# Side-chain swaps in an antibody Fv directed at Gar1

Target, the H/ACA RNA-protein complex component Gar1 of Candidatus Methanomassiliicoccus intestinalis (possibly a single domain): MKFLGTVSKINYDGKLIVRGSFAPNPRDRIVDNRNKPVGQVGRVFGPVDSPYILVRPNGKGGMLSLIGKQVYIEEVTYNAKGKRRDRRN

Starting Fv: VH: EVQLVQSGAEVKKPGESLKISCKGSGYNFANSQVGWVRQMPGKGLEWMGVIYVAQSVTRYSPSFQGQVTISADKSISTAYLQWSSLKASDTAMYYCARELLHLDDDDFYVALDVWGKGTTVTVSS VL: QSVLTQPPSASGTPGQRVTISCSGSSSNIGINSVYWYQQLPGTAPKLFIYRNNQRASGVPDRFSGSKSGTSASLAISGLRSEDEADYYCAAEDDSSFSDVFGTGTKVTVL

Computed backbone of the complex, before any changes:
Amino acid sequence: MKFLGTVSKINYDGKLIVRGSFAPNPRDRIVDNRNKPVGQVGRVFGPVDSPYILVRPNGKGGMLSLIGKQVYIEEVTYNAKGKRRDRRN
Amino acid sequence: EVQLVQSGAEVKKPGESLKISCKGSGYNFANSQVGWVRQMPGKGLEWMGVIYVAQSVTRYSPSFQGQVTISADKSISTAYLQWSSLKASDTAMYYCARELLHLDDDDFYVALDVWGKGTTVTVSS
Amino acid sequence: QSVLTQPPSASGTPGQRVTISCSGSSSNIGINSVYWYQQLPGTAPKLFIYRNNQRASGVPDRFSGSKSGTSASLAISGLRSEDEADYYCAAEDDSSFSDVFGTGTKVTVL
């Protein structure tokens, strides 16, 4: 789990706006500090060092409670052969 | 004045490669997003994909994933659309457009606010 | 597989009101803002409406947009001959992580 940034606001369409420390990949999954799902990366734009990141929330209620919270990229686990293995942990 | 200037018309044969360009001026290109839109003769608009120039991150429509490459060179304020092997079905008008980022009290949204004039690509078989 | 569906044509006489529908789904219009583009014959599209109902700079106030549920509408009041063009709705589609355009509507001024 890699630190991404802080949720700064919620836009008109109900997307989370994260001010990040780096640019994640589109569709990256976002979690909180307890590894609970928050959402998925949609668009990334703005400055290289401090991008704006639009996150599609998982539909969980309480989106206002996410403002000010730190969020993280959920890391993909690879096996020894470099194959993507979600189930192998 | 904010402008996107596209490269000139292209006439190609099937199997040839092609790279067309879109040069931005009058704004901070390096921190911008450039979208590409196809319009086949007599048809509607099709969103192909976007590049987030600062991050060098691309996002493709499922219909165009693996079919084209979108890239940019921020040192010369230019985005590119390229094919490794053209097909006759690639005959179309290709537009580039700037994605507008607008921040206000309650909103953060994206639109294609400035468009190039388009590049006609003709692939004769 | 989401496509925004528009009527292929709409027409009116000068001064009339014309509306253009745009039908989408819960994965696009239902949860995302709608945009409208005007394309005059032989020219690039131009942004006319953003964020469902906001006019872009320089767009006359006779153009208005609205959204309800999974559908959107563009209205042209006081129709003028210069409004004869193709009109496209657009929205982000969350299921495909891409933008989608409507099928387009040709407006004819009679």
């Amino acid at each position: 789990m890699k630190f991404l940034g802080t949720v700064s606001k919620i836009n008109y369409d109900g997307k989370l706006i994260v001010r990040g420390s780096f640019a994640p990949n589109p569709r990256d999954r976002i979690v909180d500090n307890r590894n609970k799902p928050v959402g998925q990366v949609g668009r990334v734009f703005g400055p290289v060092d401090s991008p704006y990141i639009l996150v599609r929330p998982n539909g969980k209620g309480g989106m206002l409670s996410l403002i000010g919270k730190q969020v993280y990229i959920e890391e993909v686990t690879y096996n020894a052969k470099g194959k993507r293995r979600d189930r192998r942990n | 004045e904010v402008q996107l200037v596209q490269s000139g018309a292209e006439v190609k044969k099937p199997g040839e490669s092609l790279k067309i360009s879109c040069k931005g001026s009058g704004y901070n290109f390096a921190n911008s997003q450039v979208g590409w839109v196809r319009q086949m003769p007599g048809k509607g608009l099709e969103w192909m994909g976007v590049i987030y120039v600062a991050q060098s991150v691309t996002r493709y429509s499922p219909s165009f994933q693996g079919q084209v490459t979108i890239s940019a060179d921020k040192s010369i304020s230019t985005a590119y659309l390229q094919w490794s092997s053209l097909k006759a079905s690639d005959t179309a008008m290709y537009y580039c457009a700037r994605e507008l980022l607008h921040l206000d009290d309650d909103d953060f949204y994206v639109a294609l606010d400035v468009w190039g004039k388009g590049t006609t690509v003709t692939v004769s078989s | 597989q989401s496509v925004l569906t528009q009527p292929p044509s709409a027409s009116g006489t000068p001064g009339q009101r014309v509306t253009i529908s745009c039908s989408g789904s819960s994965s696009n219009i239902g949860i995302n803002s709608v945009y409208w583009y005007q394309q005059l014959p032989g020219t690039a599209p131009k942004l006319f409406i953003y964020r469902n109902n906001q006019r872009a700079s320089g767009v006359p106030d006779r153009f208005s947009g609205s959204k309800s549920g999974t559908s959107a509408s563009l209205a042209i009041s006081g129709l003028r001959s210069e409004d004869e063009a193709d009109y496209y709705c657009a929205a982000e589609d969350d299921s495909s992580f891409s933008d989608v355009f409507g099928t387009g509507t040709k407006v004819t001024v009679l």

The site spans Gar1 strands bearing Lys15, Ile17, Arg43, Phe45, Tyr52 and Arg56, along with loops bearing Tyr12, Pro26 and Val48. Binder residues are prefixed H: (heavy) or L: (light), target residues have no prefix, and each chain is numbered sequentially.

All structures and outcomes here are model predictions, untested by experiment. Each variant is compared with the template, the best design up to that point.

## H:p.Ala54Arg + H:p.Leu101Trp

This pair is predicted to be very harmful. In the template, H:Ala54 in CDR-H2 rests against Val48 and H:Leu101 in CDR-H3 against Phe45, whereas the variant yields no reliable model of the complex. Both swaps add bulk and may crowd these nonpolar contacts, but their effects cannot be separated.

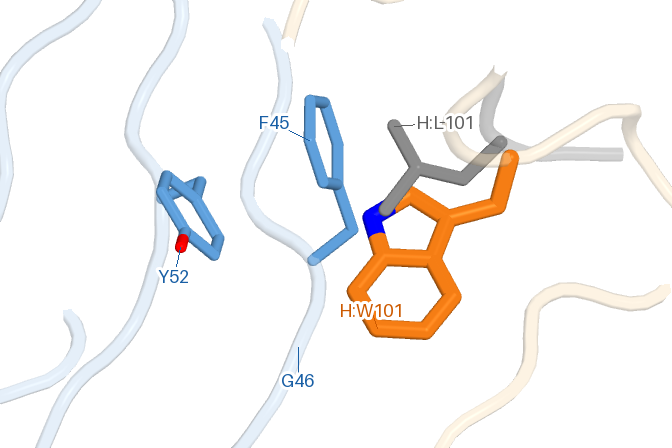
H:p.Leu101Trp is shown with Phe45, Gly46 and Tyr52, with the old side chain gray, the new one orange and target residues blue. Only one of the repeated predictions is pictured each time, with dashes for its possible hydrogen bonds; the text goes by what most predictions agree on, which may be fewer bonds.

## H:p.Glu99Trp + L:p.Glu92Gln

The variant comes out far behind in the prediction. Both glutamates, in CDR-H3 and CDR-L3, form salt bridges with Arg43, and after the swaps the Fv cannot be placed with confidence. Lost charge pairing is a plausible cause, although the bulk of tryptophan could also contribute.

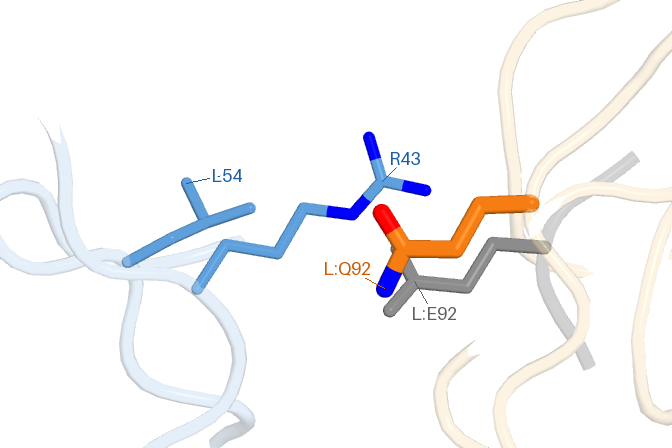
L:p.Glu92Gln is shown with Arg43 and Leu54.

## H:p.Leu101Phe

Phenylalanine here is predicted to be harmless but no improvement. The ring keeps leucine's contact with Phe45 and also reaches Tyr52. Meanwhile, H:Gln55 and H:Arg59 lose hydrogen bonds to the target backbone, which may offset the added packing. The starting design remains the template.

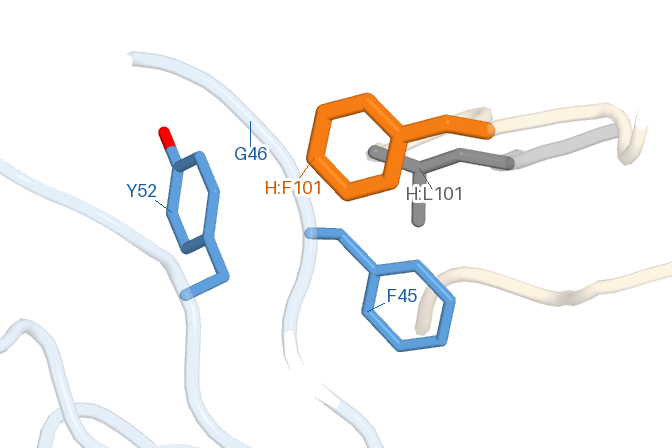
H:p.Leu101Phe is shown with Phe45, Gly46 and Tyr52.

## H:p.Leu101Phe + H:p.Phe108Asp

This combination comes out ahead in the prediction and becomes the template. Previously, H:Phe108 in CDR-H3 covered the hydrophobic patch of Ile17, Phe45, Tyr52 and Leu54. Now H:Phe101 covers Phe45, Tyr52 and Leu54, while H:Asp108 lies against Asn11 and Tyr12 and hydrogen-bonds to the Tyr12 backbone. H:Leu103 picks up Lys9 and Ile17, though H:Tyr52 and H:Gln55 lose hydrogen bonds.

Since H:Phe101 alone makes no difference, the aspartate appears to supply the gain, at least alongside that ring. One aromatic residue may suffice for the patch, freeing position 108 to meet its polar rim.

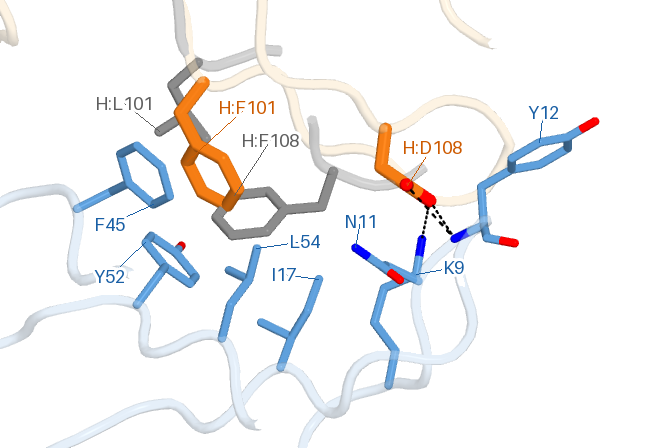
H:p.Leu101Phe + H:p.Phe108Asp is shown with Lys9, Asn11, Tyr12, Ile17, Phe45, Tyr52 and Leu54.

## H:p.Ala30Thr

This CDR-H1 swap is predicted to be helpful and is carried forward. Neither alanine nor threonine makes lasting contact with Gar1, but neighboring H:Asn31 now packs against Pro47. The benefit may therefore arise indirectly, through the loop's position.

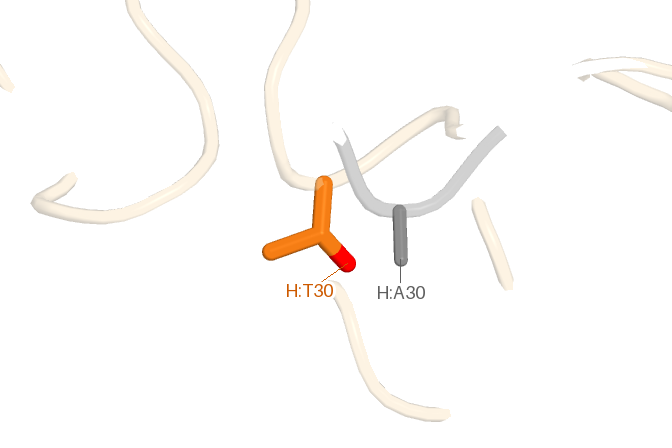
H:p.Ala30Thr is shown, with no target residue near enough to draw.

## L:p.Asn52Arg

Arginine at this CDR-L2 position is predicted to be strongly harmful. The asparagine only grazes Tyr12, yet the variant has no dependable binding mode. So slight a contact does not explain the loss, though a long cationic side chain may be unwelcome near this basic surface.

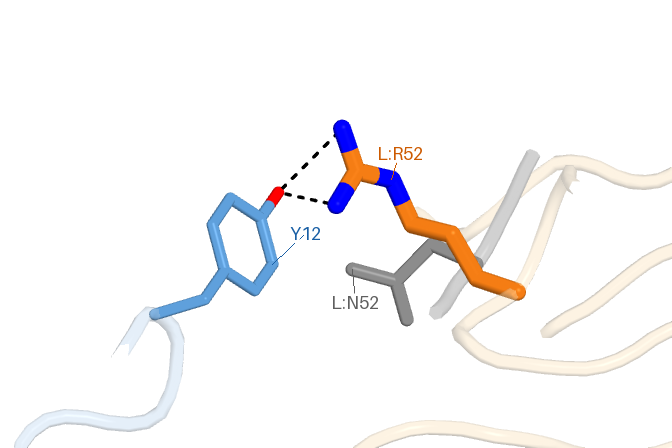
L:p.Asn52Arg is shown with Tyr12.

## H:p.Gln33Asn + H:p.Thr58Ala

The prediction puts this variant ahead, and both swaps enter the template. In CDR-H1, the shorter H:Asn33 preserves glutamine's hydrogen bond to the Val44 backbone and its packing on Phe45. In CDR-H2, H:Ala58 gives up a marginal contact with Pro26.

H:Glu99 gains contact with Phe45 and H:Arg59 bonds to the Gly42 backbone, while H:Asn31 leaves Gly46 and Pro47. Smaller side chains may let the loops settle differently, but neither swap can be credited alone.

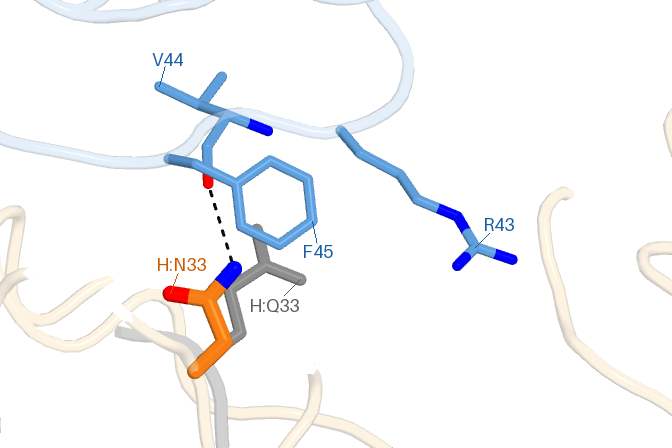
H:p.Gln33Asn is shown with Arg43, Val44 and Phe45.

## H:p.Asp104Ile

Isoleucine comes out behind in the prediction. H:Asp104 in CDR-H3 hydrogen-bonds to Lys9 through its backbone, whereas its replacement has no persistent partner. Because isoleucine has the same backbone groups, the loss suggests that aspartate supports a suitable loop shape or offers a favorable charge near the lysine.

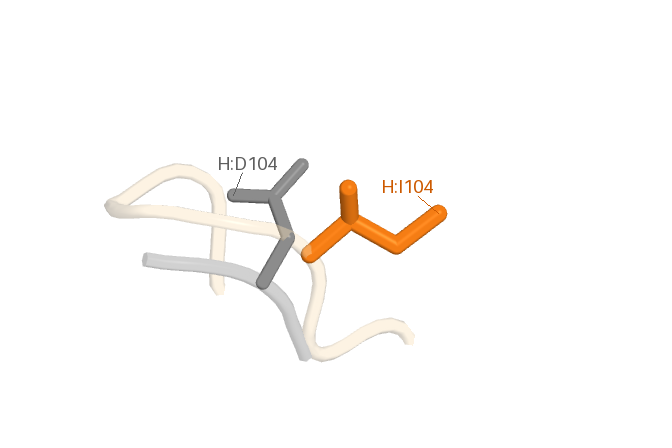
H:p.Asp104Ile is shown, with no target residue within drawing range.

## H:p.Val53Pro

Proline in CDR-H2 is predicted to be helpful and joins the template. Neither residue contacts Gar1 consistently, and H:Arg59 loses its bond to the Gly42 backbone, so the contacts do not account for the gain. Proline restricts backbone rotation and may steady the loop carrying H:Tyr52.

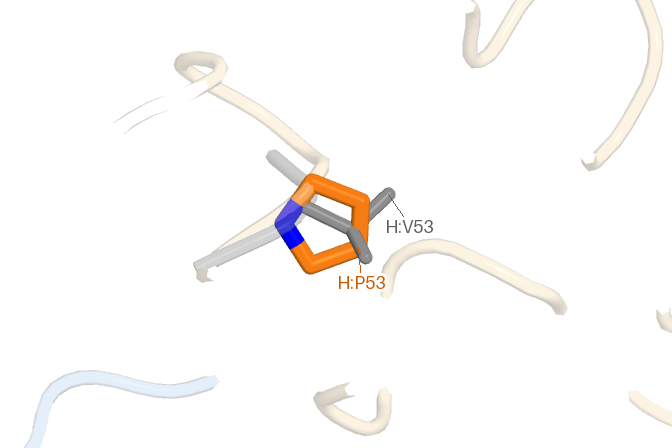
H:p.Val53Pro is shown, with no target residue close by.

## H:p.Gln55Arg

The variant comes out level in the prediction and is not adopted. Glutamine in this CDR-H2 position packs on Val48. Arginine keeps that contact, adds Ala23, and hydrogen-bonds to Asn25 and the backbones of Ala23 and Pro24. Elsewhere, L:Glu92 loses a salt bridge to Arg56, and H:Arg59 moves away from that like charge. The new hydrogen bonds may do little more than replace bonds to water.

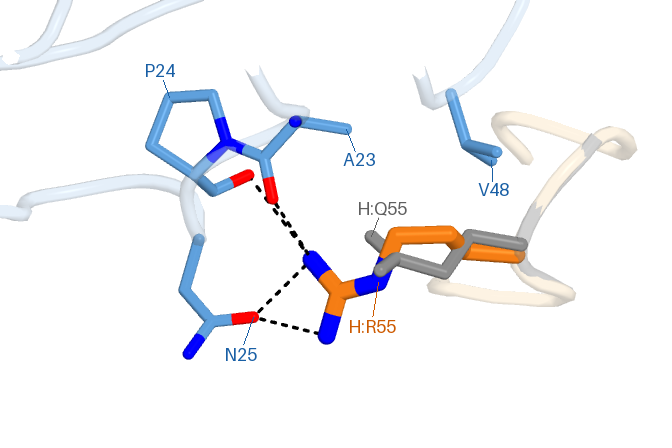
H:p.Gln55Arg is shown with Ala23, Pro24, Asn25 and Val48.

## H:p.Gln55Tyr + L:p.Phe97Asp

Together these swaps are predicted to be harmless, with no gain to carry forward. H:Tyr55 adds Ala23 to the Val48 contact. In CDR-L3, L:Phe97 lies against Pro26, Arg27, Val41 and Arg56, whereas aspartate retains only the arginines and forms a salt bridge with Arg56. H:Val110 also loses contact with Arg43, and L:Asp94 loses its backbone bond to Arg56. New charge pairing may roughly balance the lost packing.

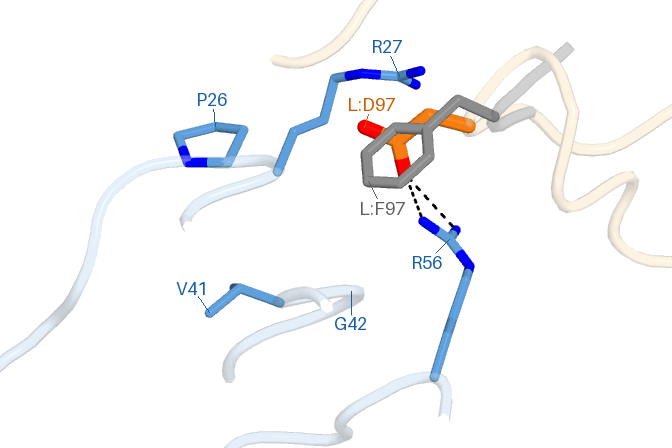
L:p.Phe97Asp is shown with Pro26, Arg27, Val41, Gly42 and Arg56.

## L:p.Arg51Trp

This CDR-L2 swap is predicted to be harmful. Tryptophan packs on Tyr12 as arginine does, but the salt bridge between L:Glu92 and Arg56 disappears. Arginine's flexibility, or its positive charge beside an aromatic ring, may suit this spot better than a rigid indole.

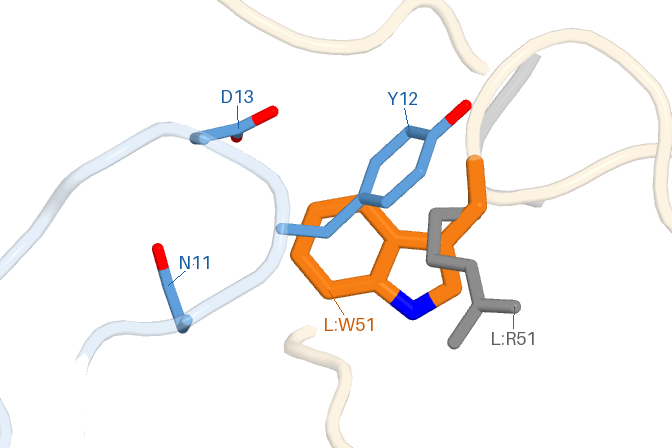
L:p.Arg51Trp is shown with Asn11, Tyr12 and Asp13.

## L:p.Ser96Glu

Glutamate comes out even with serine in the prediction, so the template stands. Both only brush Arg27 from CDR-L3, and no salt bridge forms. An added negative charge apparently offers little unless it is placed to pair.

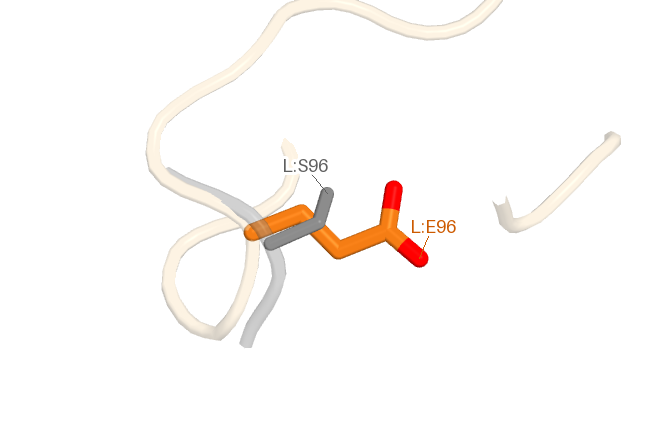
L:p.Ser96Glu is shown, with no target residue near enough to include.

## L:p.Asn32Gln + L:p.Arg51Leu

The pair falls far behind in the prediction. L:Gln32 in CDR-L1 keeps the hydrogen bond to Lys15, and L:Leu51 still touches Tyr12. However, H:Asp108 loses Asn11 and its bond to the Tyr12 backbone, and L:Ser33 loses its backbone bond to Asp13. New contacts from H:Asp108 to Ile17 and from L:Glu92 to Lys15 evidently do not compensate. The fit around the Tyr12 loop seems disturbed, and either swap could be responsible.

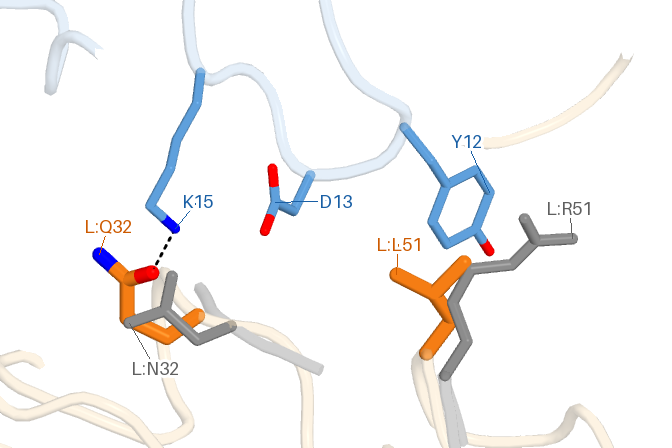
L:p.Asn32Gln + L:p.Arg51Leu is shown with Tyr12, Asp13 and Lys15.

## H:p.Phe101Trp

The larger ring is predicted to be harmful. Tryptophan meets the same residues as phenylalanine does in the template: Ile17, Phe45, Tyr52 and Leu54. Nearby, H:Leu103 loses Tyr52 and H:Asp108 loses a salt bridge to Lys9, suggesting that the extra bulk displaces other parts of CDR-H3.

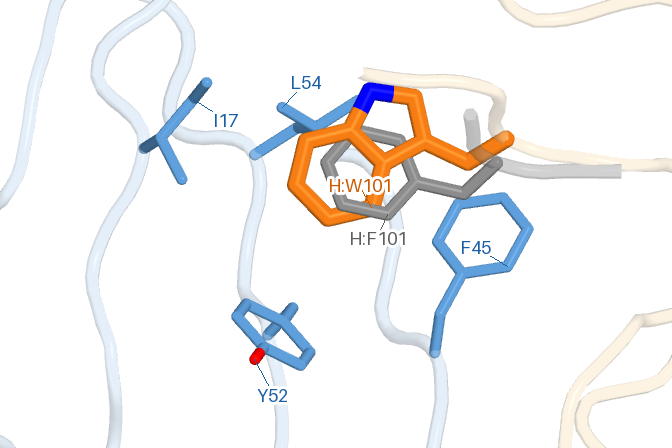
H:p.Phe101Trp is shown with Ile17, Phe45, Tyr52 and Leu54.

## H:p.Gln55Ala + L:p.Asn32Thr

These swaps are predicted to be harmless overall and are not retained. H:Ala55 keeps only a faint contact with Val48, while L:Thr32 gives up the hydrogen bond to Lys15 and merely skims it and Asp13. Lys15 switches its salt bridge from L:Asp94 to L:Glu92, which may cushion the change.

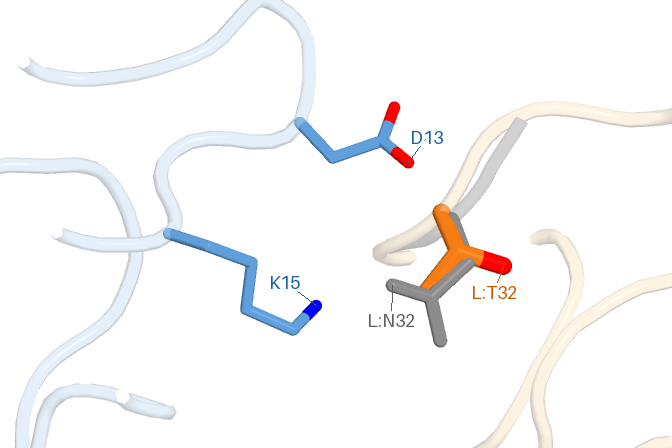
L:p.Asn32Thr is shown with Asp13 and Lys15.

## H:p.Asn33Glu

Glutamate finishes behind in the prediction. It keeps the Phe45 contact but trades asparagine's hydrogen bond to the Val44 backbone for a salt bridge with Arg43. H:Asn31 regains Gly46 and Pro47, while H:Tyr52 loses Ala23 and H:Glu99 loses Phe45. Arg43 already has acidic partners, so another may add less than the neutral amide provides.

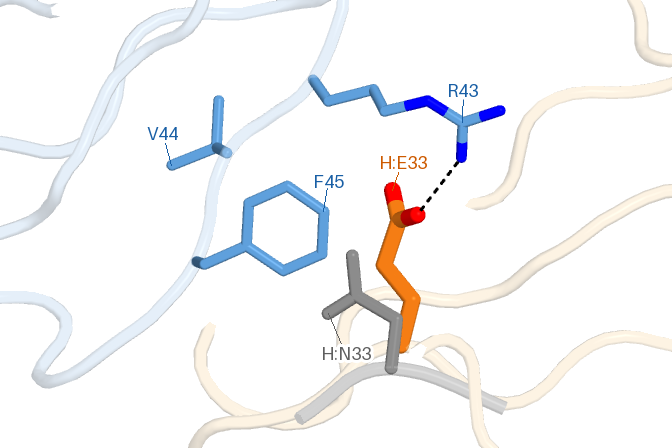
H:p.Asn33Glu is shown with Arg43, Val44 and Phe45.

## Final design and target preferences

The best design carries H:p.Ala30Thr + H:p.Gln33Asn + H:p.Val53Pro + H:p.Thr58Ala + H:p.Leu101Phe + H:p.Phe108Asp, with an unchanged light chain. It comes out far ahead of the start in the prediction, and its interface is modelled with confidence.

Final Fv: VH: EVQLVQSGAEVKKPGESLKISCKGSGYNFTNSNVGWVRQMPGKGLEWMGVIYPAQSVARYSPSFQGQVTISADKSISTAYLQWSSLKASDTAMYYCARELFHLDDDDDYVALDVWGKGTTVTVSS VL: QSVLTQPPSASGTPGQRVTISCSGSSSNIGINSVYWYQQLPGTAPKLFIYRNNQRASGVPDRFSGSKSGTSASLAISGLRSEDEADYYCAAEDDSSFSDVFGTGTKVTVL

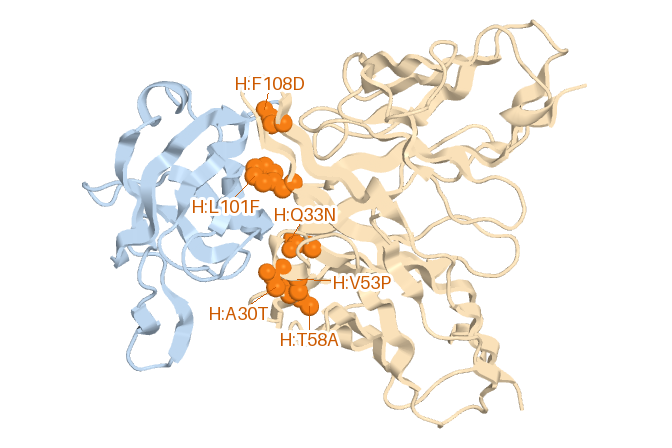
The final complex is shown with the target pale blue, the binder pale orange and side chains that differ from the start as orange spheres.

The predictions favor a hydrophobic center surrounded by well-placed acids. The patch of Ile17, Phe45, Tyr52 and Leu54 suits phenylalanine at H:101, paired with aspartate at H:108 facing Lys9 and the Tyr12 backbone. H:Glu99, L:Glu92 and L:Asp99 meet Arg43, and L:Asp94 meets Lys15 and Arg56. A neutral amide at H:33 serves the Val44 backbone, with H:Tyr52 packing alongside. The models also favor keeping H:Asp104 near Lys9 and L:Arg51 against Tyr12, and they prefer H:Thr30 and H:Pro53, which probably act through loop shape.

H:55 and L:96 appear tolerant, but their swaps bring no predicted gain. The predictions argue against tryptophan at H:101 or L:51, arginine at L:52, isoleucine at H:104, glutamate at H:33, and replacing H:Glu99 and L:Glu92 together. Additional contacts appear worthwhile only when they leave the surrounding fit intact.